# A nanobody against a bacterial nucleotidyl transferase domain

This site on a bacterial polymerase nucleotidyl transferase domain-containing protein posed a mixed chemical problem. A helix rich in phenylalanine lay beside a cluster of aspartates and a loop bearing histidines and an arginine, so a binder had to cover a greasy surface while accommodating charges of both signs. All structures and changes in binding described here were computed, and none was measured.

Target sequence: MGIKSREEILEFLKEHKAELGAQFGVTRLGLAGSYARDEADPGSDIDIIVSLQSDNTFRSFFGLLHFLQDNLHHRIDLATEESLKPLVRQAIQRDIRYV

Starting nanobody: QVQLQESGGGLVQAGGSLRLSCAASGYTEYILIMGWYRQAPGKEREFVAAISRRGSTFYADSVKGRFTISRDNAKNTVYLQMNSLKPEDTAVYYCAADVFDYDTRYFYWGQGTQVTVSS

The predicted pose of the binder on its target:
């Protein structure tokens, strides 16, 4: 399995954003970390940052994580924006690519 | 190949506290989410709390503000601190782990630990 490019991941996220909103309550969706910086290697996890609005946030988080893994065939490091400490959030904003 | 071992269950008076532990062993690097479910007699197993590898925490509405999930990465152990316990919290509590190994997903359960809250 070859490494996915930043652009391939961003195209996937953009293509599915409306569906992810409807199915899991995704309101913001972005690529972060080494993939967003175009510095990933085969061992890198795909870092995805999300905002969710849902009656059952865990079910949405769990379902979203599995959807991304099933479609991207890669280990996903999923985090909610609210779980990020302020300094971490500020640092991530430098590299994050929202779709 | 993930094994989960719970501990910390028991009998406690209403208003009391218990702390459950779940130690994971085996291929722990592939654990993405760990958490707790519970099952009361005659009811379906229900979600209680979960924590992701990055530390995002999630709680069922019925336990928010009373239960806290946390983890010790060095020990591959998650904890459930249960405060202000009510008789309605009486159940068998199961540790669970969601594991993704390359393209294969596995979901593991512990054996369960009984929590009984008396009036």
């Amino acid at each position: 399995m070859g490494i996915k490019s930043r652009e391939e991941i961003l195209e996937f996220l953009k293509e599915h954003k409306a569906e992810l909103g409807a199915q899991f309550g995704v309101t913001r969706l972005g690529l972060a970390g080494s993939y967003a910086r175009d510095e990933a290697d085969p061992g890198s996890d795909i870092d995805i940052i999300v905002s969710l609005q849902s009656d059952n946030t865990f079910r949405s988080f769990f379902g979203l994580l599995h959807f991304l893994q099933d479609n991207l065939h890669h280990r996903i490091d999923l985090a909610t924006e609210e779980s990020l400490k302020p300094l971490v959030r500020q640092a991530i904003q430098r590299d994050i690519r929202y779709v | 190949q993930v094994q989960l071992q719970e501990s910390g269950g028991g009998l406690v008076q209403a208003g009391g506290s218990l702390r459950l532990s779940c130690a994971a062993s085996g291929y722990t690097e592939y654990i993405l989410i760990m958490g707790w479910y519970r099952q009361a007699p005659g009811k379906e197993r229900e979600f209680v709390a979960a924590i992701s590898r990055r530390g995002s925490t999630f709680y069922a509405d019925s336990v928010k503000g009373r239960f806290t999930i946390s983890r010790d990465n060095a020990k591959n152990t998650v904890y459930l601190q249960m405060n202000s316990l009510k008789p309605e919290d009486t159940a068998v509590y199961y540790c669970a782990a969601d594991v993704f190994d390359y393209d294969t997903r596995y979901f593991y359960w512990g054996q369960g630990t009984q929590v009984t809250v008396s009036s």

Residues are numbered sequentially along each chain, without an antibody numbering scheme. Each candidate was compared with the parent sequence, the best design up to that point.

## The charged contacts and the aromatic helix

The first candidate combined Arg53Ala in CDR2 with Asp103Tyr in CDR3. Arg53 had formed salt bridges with target Asp45 and Asp77, close to the like charge of Arg75, while binder Asp103 hydrogen-bonded to target His73. Predicted affinity fell sharply, and the complex could not be modelled reliably. Losing the salt bridges was a plausible cause, although the tyrosine may have contributed.

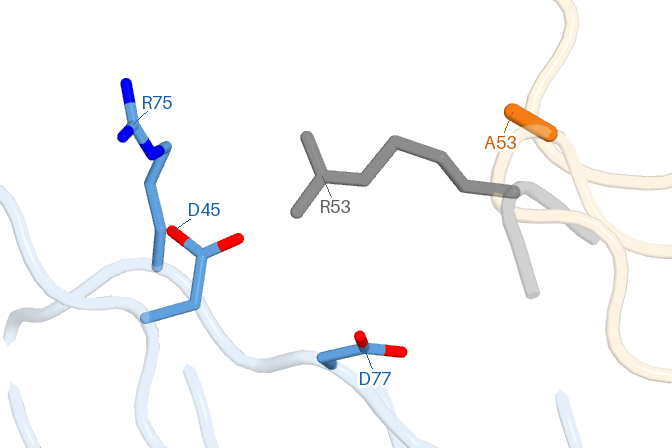
Arg53Ala near target Asp45, Arg75 and Asp77, with the old side chain in gray, the new one in orange and target residues in blue. Each close-up shows one of several predicted models, with close polar atoms joined by dashes; a bond that most other predictions lack is treated as absent in the text.

Next came Glu29Asp with Phe58Leu. Glu29 had only grazed target Arg75, whereas the binder's Phe58 lay against Thr57, Phe58 and Phe61 of the target helix. The result was a large predicted loss. No dependable binding mode emerged, perhaps because leucine covered the aromatic patch less well, but neither substitution was tested alone.

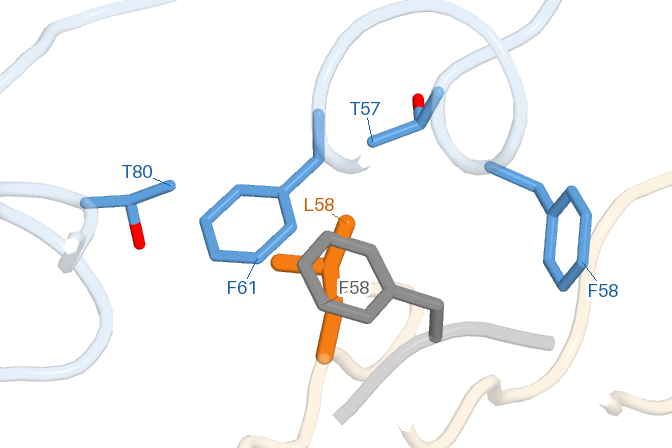
Binder Phe58Leu beside target Thr57, Phe58, Phe61 and Thr80.

Arg54Asn and Arg105Phe replaced two binder arginines. The first had paired with target Asp47 and Asp77; the second had paired with Asp70 and both rested on and hydrogen-bonded to His66. Predicted affinity decreased steeply, leaving the nanobody's placement uncertain. Neither neutral replacement could form a salt bridge, which may explain the cost.

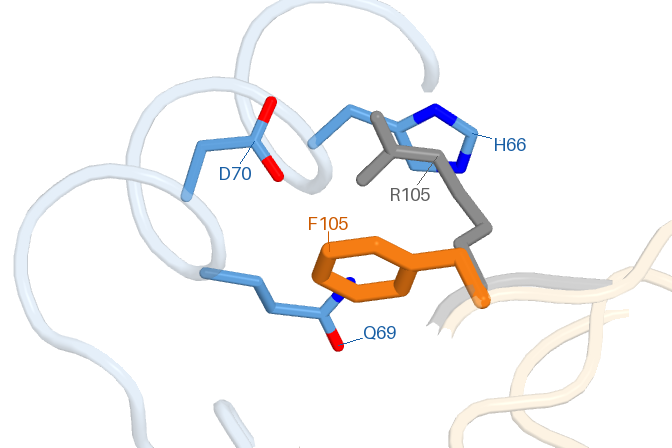
Arg105Phe, overlaid on the parent's pose, with target His66, Gln69 and Asp70.

Another candidate joined Tyr102Ser, at a position with no steady target contact, to Arg105Pro, at the arginine facing target His66 and Asp70. Predicted affinity rose, and this became the parent sequence. Proline only brushed His66 and serine made no lasting contact, but the backbone of binder Glu29 gained a hydrogen bond to target Arg75. The Asp70 salt bridge thus appeared dispensable here; possibly the pair favored a more suitable CDR3 shape.

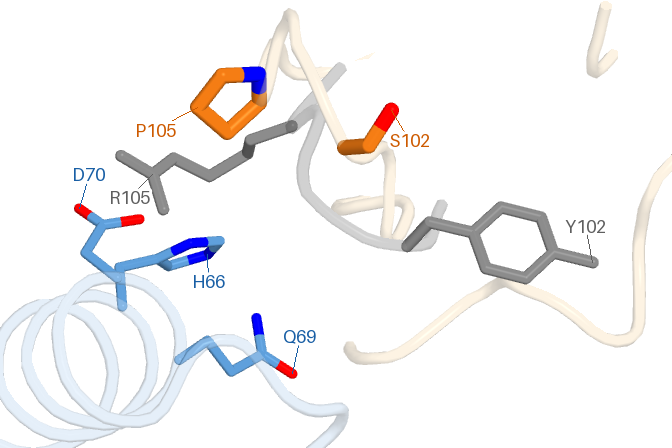
Arg105Pro and Tyr102Ser with target His66, Gln69 and Asp70.

## The acidic strands and the Arg75 loop

Gly55Thr was tried with Phe100Glu. The glycine had lightly touched target Ser83, and the phenylalanine had leaned on target Gln69 and Arg75. A large predicted loss followed, with no trustworthy model of the complex. Glutamate may have been a poor substitute for a ring despite the nearby arginine, or threonine may have strained the CDR2 turn.

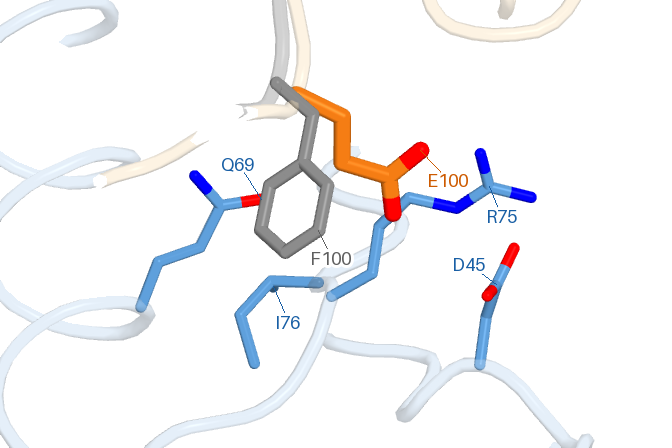
Phe100Glu, superimposed on the parent's pose, among target Asp45, Gln69, Arg75 and Ile76.

Arg54Phe changed the binder residue that bridged target Asp47 and Asp77 and lay against Asp77 and Ala79. Predicted affinity fell. The ring retained only the Ala79 contact, and binder Ser56 lost its hydrogen bond to target Thr80. Binder Arg53 picked up a salt bridge to Asp77, apparently too little compensation for removing a cation from this acidic patch.

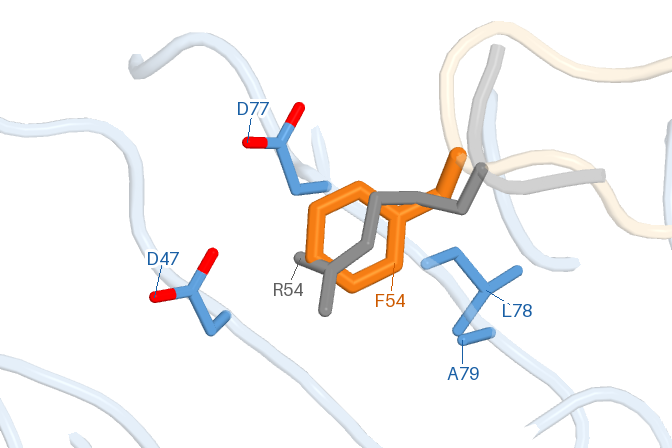
Arg54Phe beside target Asp47, Asp77, Leu78 and Ala79.

## CDR1 against the helix

Ile33Phe enlarged a binder side chain nestled against target Phe58, Phe61 and Leu65. Predicted affinity decreased greatly, and the model no longer settled on a convincing arrangement. Phenylalanine suited the hydrophobic surroundings chemically, so its size or rigid shape was the likely problem.

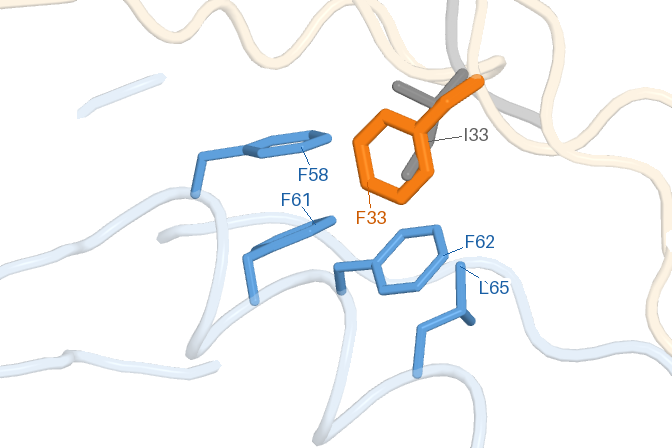
Ile33Phe facing target Phe58, Phe61, Phe62 and Leu65.

Ile33Phe was then paired with Ser56Leu, at a serine that had hydrogen-bonded to target Thr80 and Ser83. Again the predicted loss was large and the docking uncertain. Leucine's side chain could not make those bonds, but Ile33Phe had been so costly alone that any added penalty was hidden.

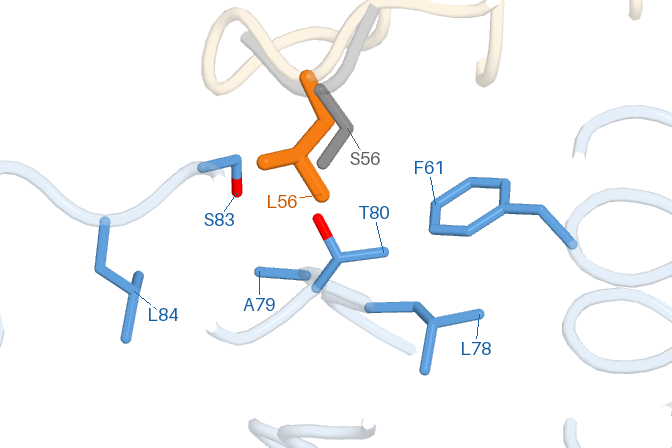
Ser56Leu, placed on the parent's pose, with target residues including Thr80, Ser83 and Leu84.

Leu32Trp and Ser56His altered that same serine and a binder leucine touching target Leu65 and Arg75. Predicted affinity fell far below that of the parent sequence. New contacts could not be assigned with confidence, though either bulky ring could have crowded the interface.

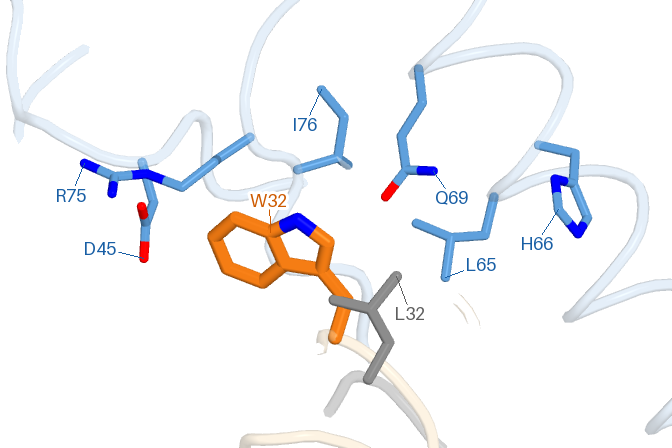
Leu32Trp with surrounding target residues, including Leu65, Gln69 and Arg75.

## The helix and its polar flanks

Phe100Tyr added a hydroxyl to the binder ring resting on target Gln69 and Arg75. Predicted affinity was essentially unchanged, and phenylalanine stayed. Tyrosine kept both contacts and also reached target His74, suggesting that the ring did the work and the hydroxyl was merely tolerated.

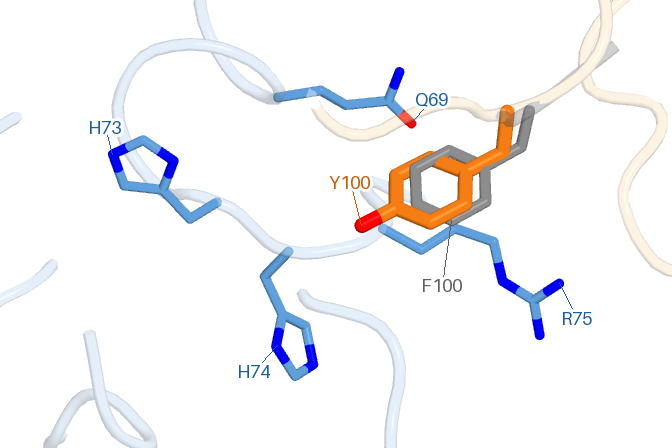
Phe100Tyr against target Gln69, His73, His74 and Arg75.

Arg54Lys exchanged the cation that paired with target Asp47 and Asp77. Predicted affinity held about level, so the parent sequence kept arginine. Lysine reproduced both salt bridges and the packing against target Asp77 and Ala79. Taken with the phenylalanine result, this implied that a positive charge on a long side chain mattered more than the guanidinium group itself.

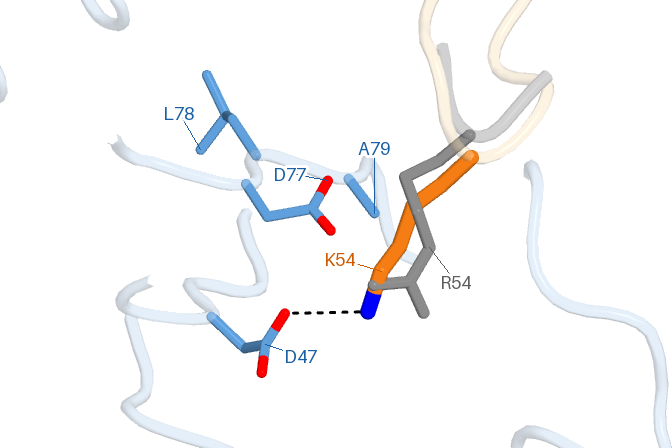
Arg54Lys alongside target Asp47, Asp77, Leu78 and Ala79.

Leu32Ser and Ile33Leu changed adjacent CDR1 residues, the first touching target Leu65 and Arg75, the second Phe58, Phe61 and Leu65. The pair brought a predicted gain and was carried forward. Ser32 scarcely reached Leu65, while Leu33 kept the isoleucine's partners and added target Phe62. Binder Tyr30 now lay against target Arg75, and binder Asp103 gained packing and a hydrogen bond with target His73. Leucine's branching may have fitted the helix better, or the smaller serine may have let the loops settle.

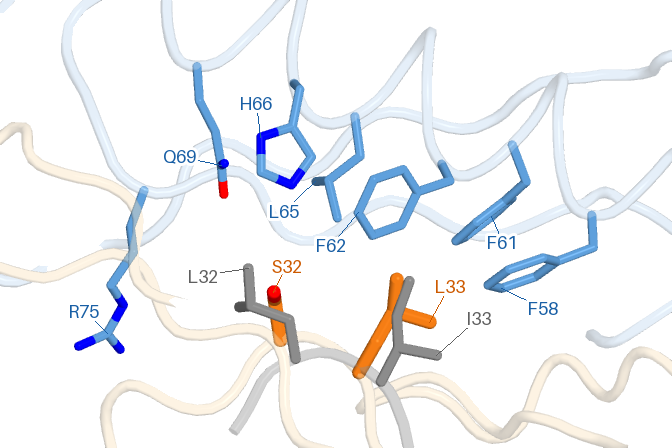
Ile33Leu and Leu32Ser with target residues including Phe58, Phe61, Phe62, Leu65 and Arg75.

## CDR3 and the histidine-rich edge

Ala50Ile came with Phe100Ser. The binder's alanine had sat against target Phe58, and its phenylalanine against Gln69, His74 and Arg75. Predicted affinity decreased sharply, and no credible pose remained. Isoleucine might have overfilled a tight space, while serine gave up a broad packing surface.

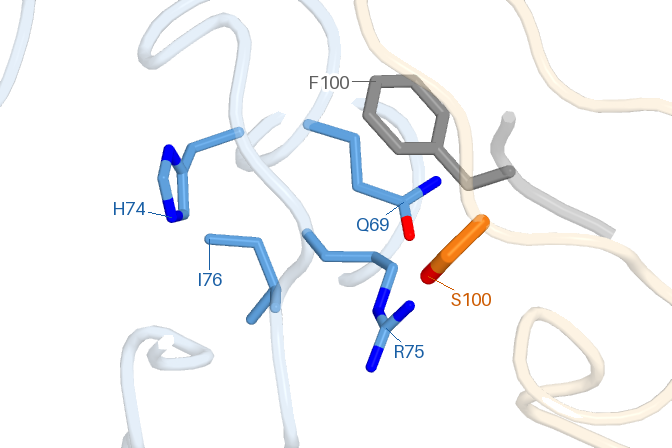
Phe100Ser, mapped onto the parent's pose, near target Gln69, His74, Arg75 and Ile76.

Asp98Asn neutralized a binder residue that contacted target Phe62 and His66 and hydrogen-bonded to the latter. The predicted loss was large. Asparagine preserved the hydrogen bond and the Phe62 contact, but packing against His66 disappeared, as did the contacts of binder Asp103 with target His73. These changes hardly explained so great an effect; perhaps His66 preferred a charged partner.

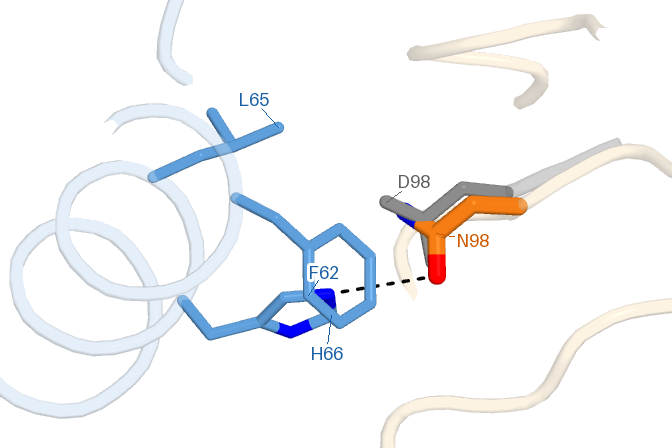
Asp98Asn next to target Phe62, Leu65 and His66.

Phe100Ser was also tested alone, removing the ring from target Gln69, His74 and Arg75. Predicted affinity fell steeply, and the binding mode was again unresolved. Losing the ring therefore seemed sufficient to explain the earlier paired result, leaving the effect of Ala50Ile unknown.

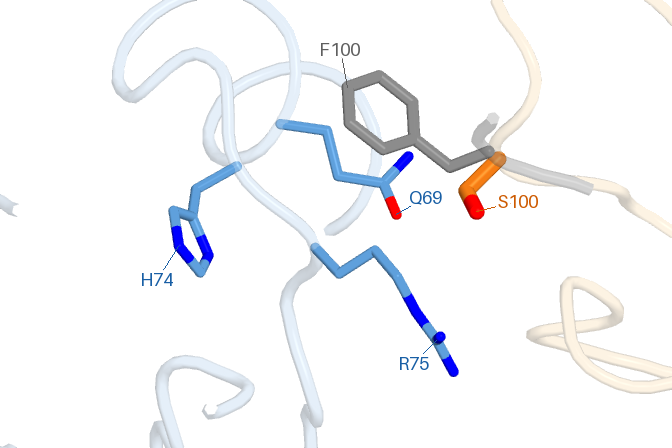
Phe100Ser with target Gln69, His74 and Arg75.

Ser32Asn and Phe100Ala changed the serine that skimmed target Leu65 and the same CDR3 ring. Together they gave a large predicted loss. Asn32 packed against Leu65 and hydrogen-bonded to target Gln69, but Ala100 hardly reached Gln69 or Arg75, and binder Asp103 let go of target His73. The new CDR1 contacts probably could not make up for the missing aromatic surface.

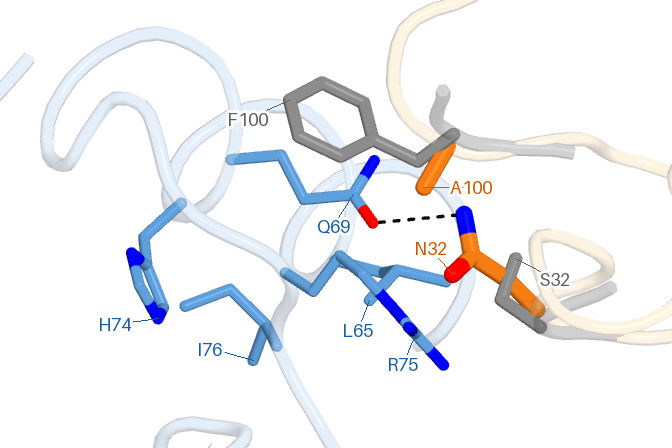
Phe100Ala and Ser32Asn amid target Leu65, Gln69, His74, Arg75 and Ile76.

Asp101Tyr replaced a CDR3 residue that had no persistent contact with the target. Predicted affinity increased, and the substitution was kept. Tyrosine made no steady contact either, so the contacts did not explain the gain; an effect on loop conformation or net charge was possible.

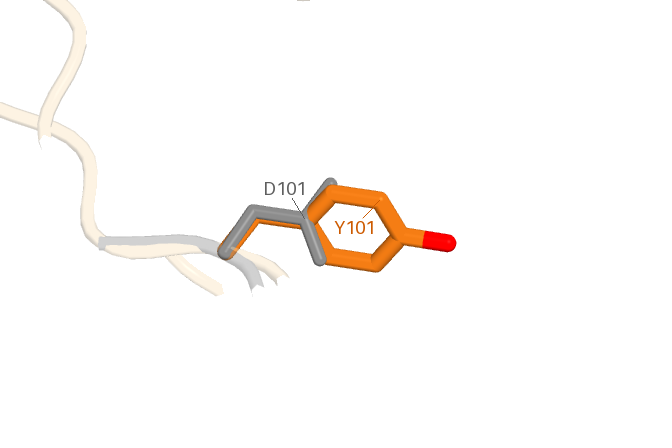
Asp101Tyr in the binder, with no target residue near enough to be drawn.

## The whole interface

The best design carried Leu32Ser, Ile33Leu, Asp101Tyr, Tyr102Ser and Arg105Pro. Its predicted affinity was far above that of the starting nanobody, and its interface was modelled with confidence.

Final nanobody: QVQLQESGGGLVQAGGSLRLSCAASGYTEYISLMGWYRQAPGKEREFVAAISRRGSTFYADSVKGRFTISRDNAKNTVYLQMNSLKPEDTAVYYCAADVFYSDTPYFYWGQGTQVTVSS

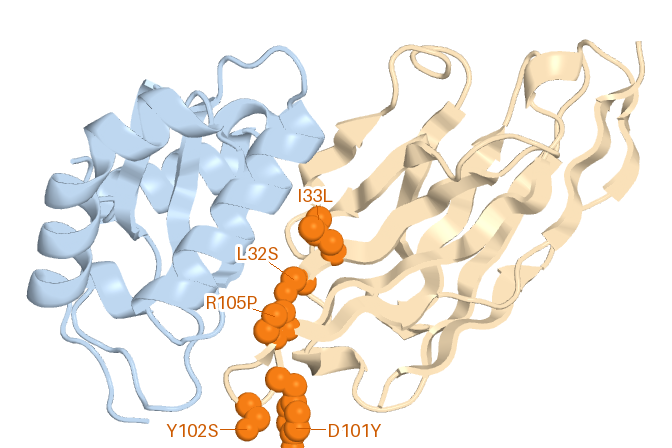
The final complex, with the target in pale blue, the binder in pale orange and side chains that differ from the start as orange spheres.

The predictions favored a close hydrophobic fit over target Phe58, Phe61, Phe62 and Leu65, supplied by binder Leu33, Phe47, Ala50, Ser52 and Phe58. Position 33 did best as leucine alongside a small residue at 32. Facing the target's aspartates, they favored a long cation at binder position 54, either arginine or lysine. Binder Arg53 paired with target Asp45, and binder Ser56 hydrogen-bonded to target Thr80 and Ser83, although neither was varied alone.

In CDR3, the predictions favored an aromatic ring at 100 against target Gln69, His74 and Arg75, and aspartate at 98 beside target His66, together with binder Tyr101 and the Ser102 and Pro105 pair. They argued most clearly against phenylalanine at binder position 33, removing the charge at 54 or 98, and shrinking the side chain at 100.